# Side-chain swaps in a nanobody against thioredoxin

Target, thioredoxin: MALQVTDANFEEEVLKCDLPSLVDFWAPWCGPCRAMGPVIDEMAQEYAGTVKIAKMNVDENPATPSKYGIRAIPTLILFKGGEVVEQITGAVSKSSIKEMLQSKAL

Starting nanobody, numbered sequentially along the chain: QVQLVESGGGLVQAGGSLRLSCTASGYNFIIEKMAWYRQAPGKERELVAAIYRNGSTSYADSVKGRFTISRDNTKNTVSLQMDSLKPEDTAVYYCNAGYFDFRKPPIEMFWGQGTQVTVSS

Modelled complex:
């Protein structure tokens, strides 16, 4: 299962993380977000130790999405060294996420 | 493009009531969620109440029993009835909506401009 991150722990868990970190911004009422959830959880296990894969519930955590200008969900943001290196808006396939991780994270 | 227009804020004495209203306007959209957030000076923005497409609601613990969120689907309007107001309810209240245009798969989220609620002791 992917780690749930919050406005309170985002800096420590994501921005200060030594691994590239992929964050899935989602909400429980969002159909496309729920469809992507199992893919994200599968990848979190697959990339354990290589890429940190996390989720943030935007209903409960409004500050971080606002800081990064997120206006649509689902949105994936890839962080490396505390900086955004890629952002994908909308549901995407596992193969698309893997391709992005290969080219931008690994 | 969806726009959110809030109204109903103002100054009220403790123990009083206010009713906030938020109308979503635009074309070809379905509202999945409408919510009120608030932000007091020096504090983080927090969820106050939400109403979802299926009619279910949620409330922050600090407002349960005092605030009621309701929705008029014919006008895409959400209201927040705020009763038994306390000075700690003083904040800017923001309307927030998540909407779906079935031709544009990502769910878009919009914020209103905010309306001030001030509760004097």
């Amino acid at each position: 299962m992917a780690l749930q991150v919050t406005d309170a722990n985002f800096e420590e868990e994501v921005l200060k993380c030594d691994l590239p970190s992929l964050v899935d911004f989602w909400a429980p009422w969002c159909g496309p977000c729920r469809a992507m959830g199992p893919v994200i959880d599968e990848m979190a296990q697959e990339y354990a130790g290589t890429v940190k894969i996390a989720k943030m519930n935007v209903d409960e955590n409004p500050a971080t999405p606002s800081k990064y200008g997120i206006r649509a969900i689902p949105t994936l943001i890839l962080f490396k060294g505390g900086e955004v290196v890629e952002q994908i808006t909308g549901a995407v396939s596992k193969s698309s996420i893997k391709e992005m991780l290969q080219s931008k994270a690994l | 493009q969806v726009q959110l227009v809030e109204s109903g804020g103002g100054l009220v004495q403790a123990g009083g009531s206010l009713r906030l209203s938020c109308t979503a306007s635009g074309y070809n959209f379905i509202i999945e969620k409408m919510a009120w957030y608030r932000q007091a000076p020096g504090k983080e923005r927090e969820l106050v109440a939400a109403i979802y497409r299926n009619g279910s609601t949620s409330y922050a613990d600090s407002v349960k029993g005092r605030f009621t969120i309701s929705r008029d689907n014919t006008k895409n309007t959400v209201s927040l009835q705020m009763d038994s107001l306390k000075p700690e309810d003083t904040a800017v209240y923001y309307c927030n909506a998540g909407y779906f245009d079935f031709r544009k798969p990502p769910i878009e989220m919009f914020w209103g401009q905010g309306t001030q609620v001030t509760v004097s002791s």

Every structure and every effect on binding described here is computed rather than measured.

## Y52D+E108M

The binder's Y52, in CDR2, rests against target W29, while its E108, in CDR3, only grazes target R71 and A72. Does Y52D+E108M reduce predicted binding?

Prediction: No, binding holds, and the starting design remains the incumbent, the best so far. D52 has no stable contact with the target, while M108 settles against target A72. A loss may offset a gain, or neither swap may matter much.

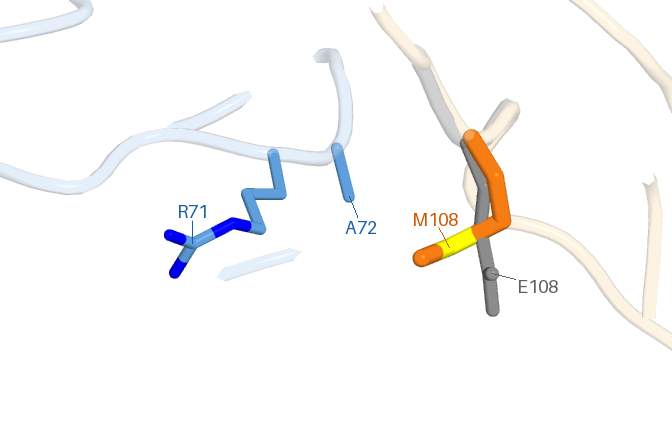
E108M beside target R71 and A72, with the old side chain gray, the new one orange and target residues blue. Here and below, any dashes link polar atoms that lie close in one sampled model; the text goes by what most predictions agree on, which may be fewer bonds.

## E32I+K33W

In the binder's CDR1, E32 and K33 both lie against target W29, and K33 forms a salt bridge with target D59. True or false: compared with the incumbent, E32I+K33W changes predicted binding very little.

Prediction: False; binding deteriorates sharply. The mutant cannot be placed reliably on the target, so its contacts are unknown. Trading a salt bridge for a bulky ring is a plausible cause, though E32I may contribute.

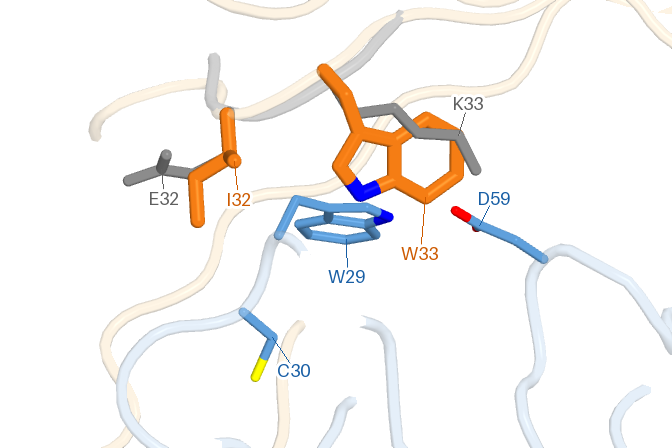
E32I+K33W laid onto the incumbent's pose, near target W29, C30 and D59.

## I107V+M109L

In CDR3, I107 touches target W29, C30 and P32, and M109 touches target V58, R71 and I73. Their backbones hydrogen-bond to those of target I73 and R71, respectively. Is predicted binding worse or better with I107V+M109L?

Prediction: Neither; it is about unchanged, and the incumbent stays. V107 meets target W29, C30 and I73, and L109 meets target W29, R71 and I73. Both backbone bonds survive, suggesting that modest hydrophobic swaps fit here without displacing the loop.

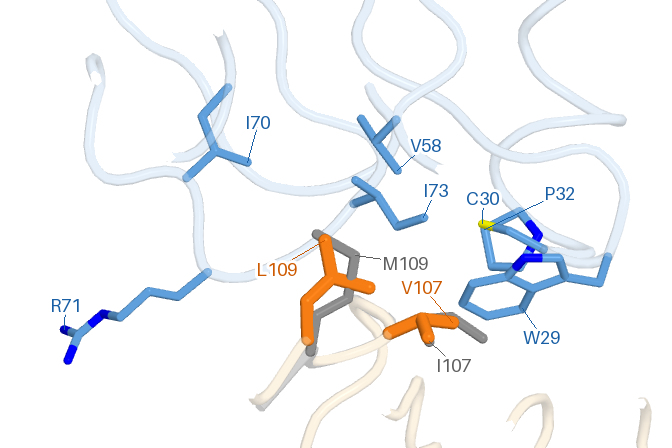
I107V+M109L among target W29, C30, P32, V58, R71 and I73.

## G98M+I107W

G98, in CDR3, just brushes target W29, while binder I107 sits against target W29, C30 and P32. Is predicted binding preserved in the G98M+I107W mutant?

Prediction: No, it is greatly reduced. No trustworthy bound arrangement emerges. Both swaps add considerable bulk near target W29, so crowding is a reasonable inference, but neither can be blamed alone.

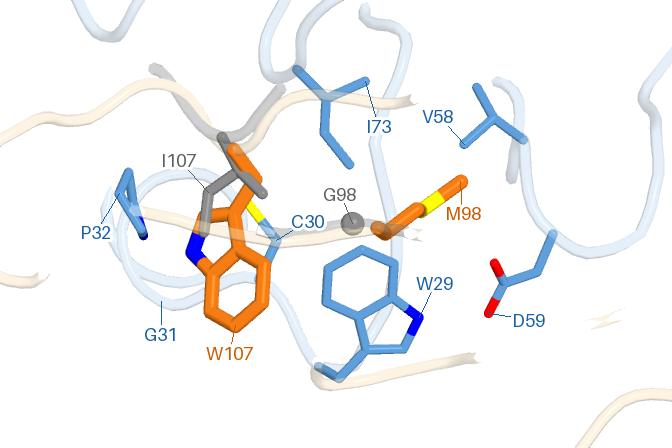
G98M+I107W with target W29, C30, P32, V58, D59 and I73.

## Y52K+M109I

Binder Y52 leans on target W29, and binder M109 on target V58, R71 and I73. Suppose Y52K+M109I were present. Would the nanobody be expected to become a poorer binder?

Prediction: No, about as good as before, so the starting design stays. K52 still touches target W29, plausibly through lysine's long hydrocarbon stem. I109 keeps the backbone bond to target R71 and lies against target I73. An aromatic ring at 52 appears dispensable.

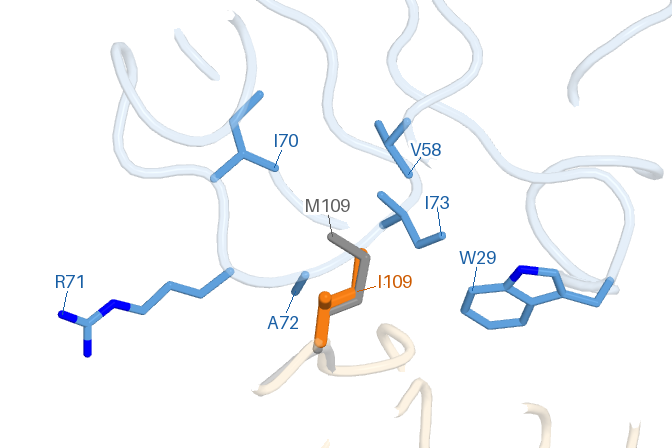
M109I near target W29, V58, R71 and I73.

## Y52L+M109L

The incumbent still has Y52 on target W29, and M109 on target V58, R71 and I73. How is the Y52L+M109L mutant expected to fare by comparison?

Prediction: It fares better and becomes the incumbent. Both leucines touch target W29, and L109 retains the contacts with target R71 and I73, backbone bond included. Aliphatic side chains probably suit the broad, nonpolar indole ring. M109L brings no gain when paired with I107V, which hints at a role for Y52L, but neither swap is tested alone.

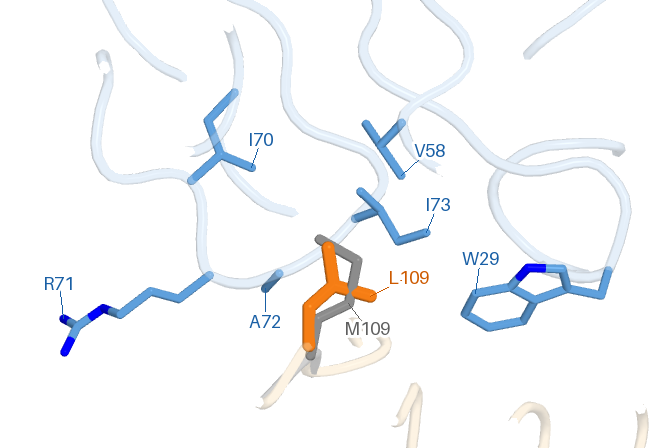
M109L surrounded by target W29, V58, R71 and I73.

## K33Y+G98D

Binder K33 pairs with target D59 and lies along target W29, which binder G98 only skims. Does K33Y+G98D reduce predicted binding?

Prediction: Yes, it reduces it severely, and the modelled complex is too uncertain to show contacts. Tyrosine cannot replace the salt bridge, and aspartate would put a negative charge beside a largely nonpolar ring. Either could be costly.

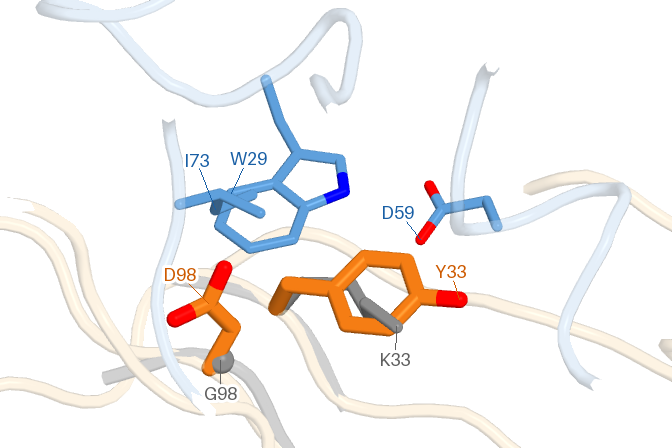
K33Y+G98D superimposed on the incumbent's pose, with target W29, D59 and I73.

## P106H+L109Q

In CDR3, P106 rests on target T89 and G90, and L109 on target W29, R71 and I73. True or false: compared with the incumbent, P106H+L109Q changes predicted binding very little.

Prediction: False; binding deteriorates greatly. H106 keeps proline's contacts and adds target A72, and binder P105 gains a backbone hydrogen bond with target A91. Q109 keeps its backbone bond, but packs only against target W29, and framework W111 leaves target P62. The likeliest reading is that a polar amide in a hydrophobic spot outweighs the gains, although H106 may share the blame.

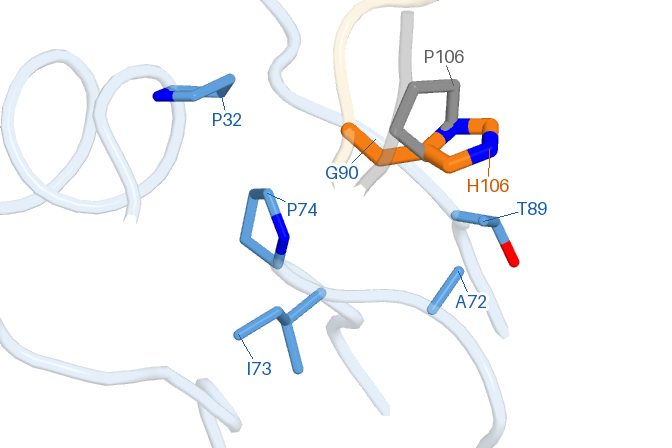
P106H beside target P32, A72, T89 and G90.

## I107L+L109R

Binder I107 now contacts target W29, C30 and I73, and binder L109 contacts target W29, R71 and I73. Each also makes a backbone hydrogen bond. Is predicted binding worse or better with I107L+L109R?

Prediction: Much worse. With no dependable placement of the mutant, the reason is conjecture. Arginine would bring charge into a hydrophobic patch next to the positive target R71, and leucine's different branching may fit poorly at 107.

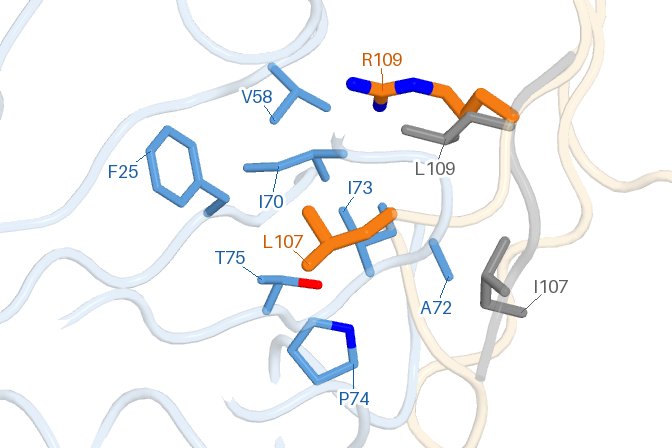
I107L+L109R laid onto the incumbent's pose, near target V58, I70, A72 and I73.

## L52S

In CDR2, L52 lies against target W29. Is predicted binding preserved in the L52S mutant?

Prediction: No, it is reduced, and leucine stays. S52 makes no lasting contact, probably because serine is too short and polar to cover the ring. This lone swap shows that position 52 contributes in the model, even though Y52D+E108M loses the same contact without a net cost.

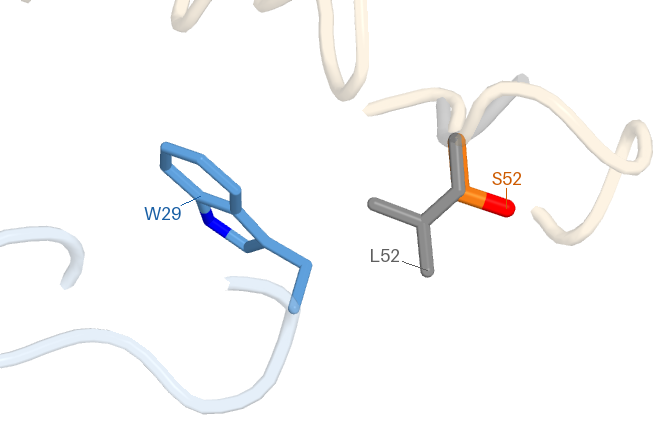
L52S next to target W29.

## P105N+I107V

In CDR3, P105 hardly reaches target P32, while I107 presses on target W29, C30 and I73. Suppose P105N+I107V were present. Would the nanobody be expected to become a poorer binder?

Prediction: No, a better one, and both swaps carry forward. N105 touches target P32, G90 and A91 and hydrogen-bonds to the backbone of A91. V107 meets target W29, C30 and P32 and keeps the backbone bond to target I73. The new contacts at 105 offer a plausible explanation, but the two swaps' effects are not separated.

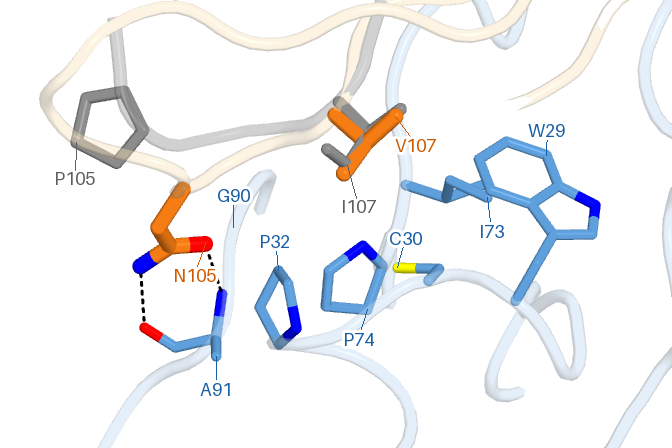
P105N+I107V with target W29, C30, P32, I73, G90 and A91.

## K33R+G98A

Binder K33 bridges to target D59 and flanks target W29, which binder G98 scarcely touches. Briefly, how is the K33R+G98A mutant expected to fare compared with the incumbent?

Prediction: It fares far worse. R33 keeps both of lysine's interactions, A98 meets target W29, and binder P106 gains target I73, while binder E32 loses target W29. These contacts do not explain so large a drop. Perhaps the space around the ring is too tight for even small additions.

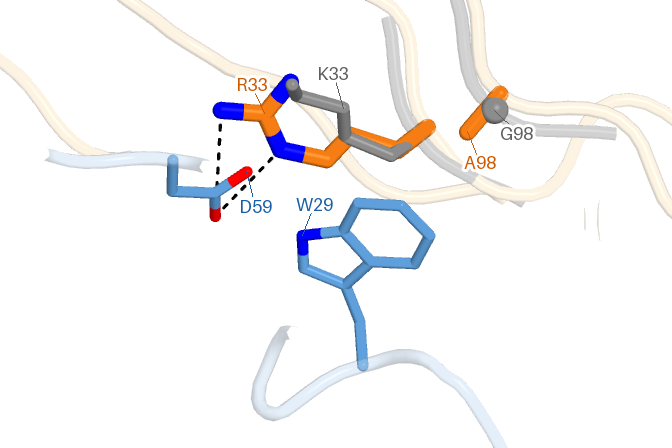
K33R+G98A beside target W29 and D59.

## P106L

In the incumbent's CDR3, P106 sits against target A72 and T89. Does P106L reduce predicted binding?

Prediction: No, it increases it, and this mutant becomes the incumbent. L106 touches target A72 and G90, binder F100 gains target P32, and binder V107 gains target I73. Binder N105 gives up target G90 and A91, including its hydrogen bond, so that bond appears inessential. Replacing rigid proline with leucine may let the loop settle into better hydrophobic packing.

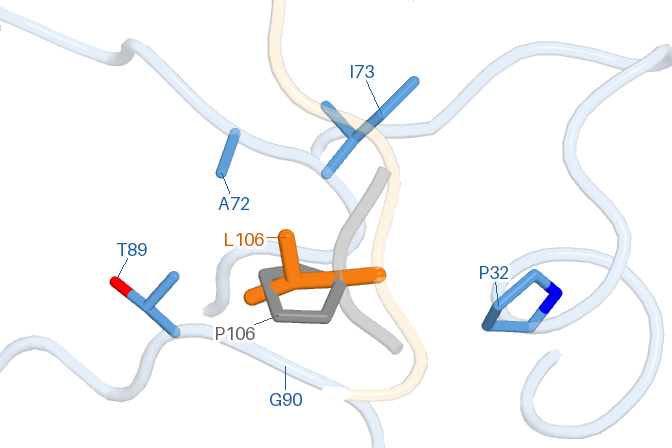
P106L among target P32, A72, I73, T89 and G90.

## V107M+L109Y

Binder V107 nestles against target W29, C30 and I73, and binder L109 against target W29, R71 and I73. True or false: compared with the incumbent, V107M+L109Y changes predicted binding very little.

Prediction: False; binding deteriorates steeply. Both backbone bonds persist, and M107 has the same partners as valine. Y109, however, trades leucine's packing partners for target V58. The rigid ring may fit the site badly, though the longer methionine could also carry a cost.

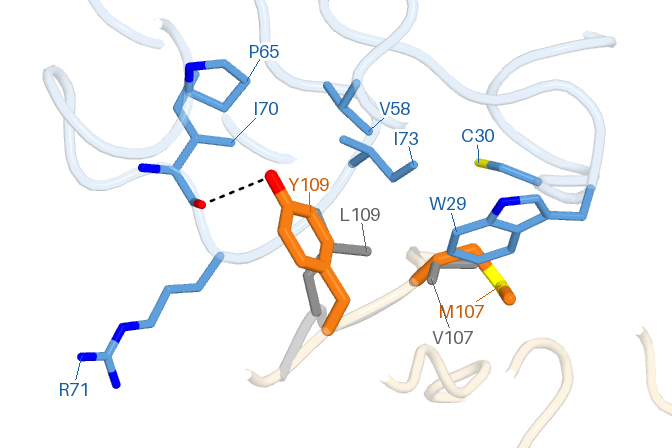
V107M+L109Y near target W29, C30, V58, R71 and I73.

## K33M+G98W

Binder K33 offers its charge to target D59 and lies beside target W29, where binder G98 makes only glancing contact. Is predicted binding worse or better with K33M+G98W?

Prediction: Worse, by a wide margin. M33 stays on target W29 but forms no salt bridge. W98 spreads over target W29, V58, A72 and I73, while binder L109 loses target W29 and I73, and framework Y37 loses its hydrogen bond to the backbone of target D59. The new tryptophan seems to win its contacts by displacing more useful ones.

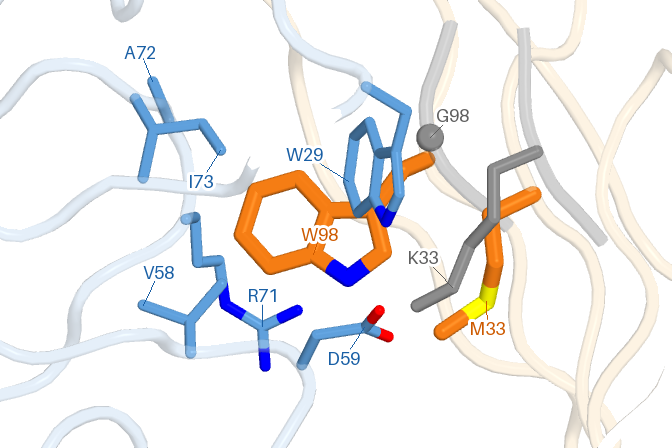
K33M+G98W with target W29, V58, D59, A72 and I73.

## K33V+L109W

Binder K33 and L109 both touch target W29. K33 also pairs with target D59, and L109 meets target R71 and I73. Is predicted binding preserved in the K33V+L109W mutant?

Prediction: No, it is heavily reduced, and the incumbent stands. V33 touches target W29 without the salt bridge. W109 keeps its backbone bond and covers target V58 and I70 through I73. Binder N105 gains a backbone bond with target A91, and binder E108 gains target A72, but binder E32, V107 and W111 lose target W29, I73 and P62, respectively. The missing charge, a shift forced by the large ring, or both may be responsible.

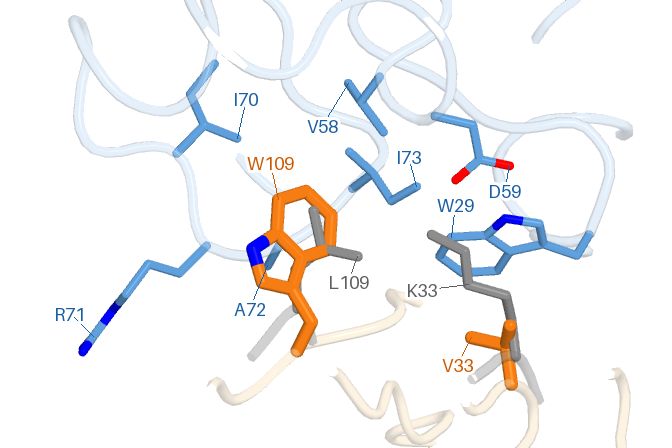
K33V+L109W beside target W29, V58, D59, R71 and I73.

## What thioredoxin asks of a binder

The best design overall carries Y52L+P105N+P106L+I107V+M109L and is predicted to bind far better than the start, with a confidently modelled interface.

Final nanobody: QVQLVESGGGLVQAGGSLRLSCTASGYNFIIEKMAWYRQAPGKERELVAAILRNGSTSYADSVKGRFTISRDNTKNTVSLQMDSLKPEDTAVYYCNAGYFDFRKNLVELFWGQGTQVTVSS

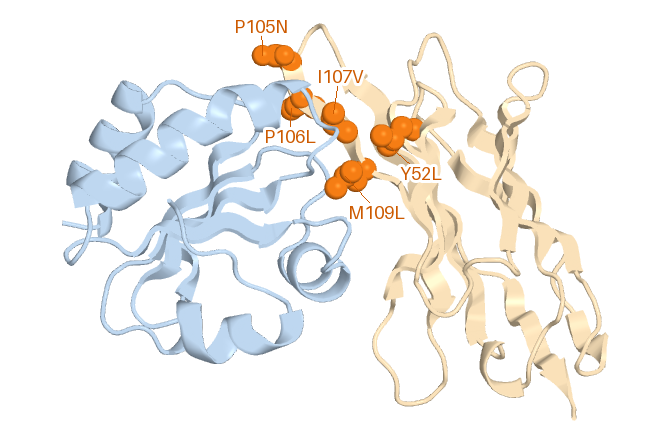
The whole final complex, with thioredoxin pale blue, the nanobody pale orange and side chains that differ from the start as orange spheres.

The predictions favor a binder that surrounds target W29 closely without crowding it, using E32, K33, L52, V107 and L109. Leucine does better than serine at 52. Lysine at 33, paired with target D59, and glycine at 98 are the safest choices: every mutant altering either fares far worse, although neither is ever changed alone.

In CDR3, they favor backbone hydrogen bonds from 107 and 109 to target I73 and R71, supported by moderate hydrophobic side chains: valine or isoleucine at 107, and leucine at 109, where methionine and isoleucine also appear tolerated. Leucine is preferred to proline at 106, beside target A72 and G90. Binder F100 and N105 cover target P32, while framework Y37, R45 and W111 gather around target P62, and Y37 bonds to the backbone of target D59.

The predictions disfavor mutants that put side chains at 98, great bulk at 107, or polar, charged or aromatic residues at 109, though all that evidence comes from paired swaps. Added contacts are no guarantee of better predicted binding, especially when they disturb the fit around target W29.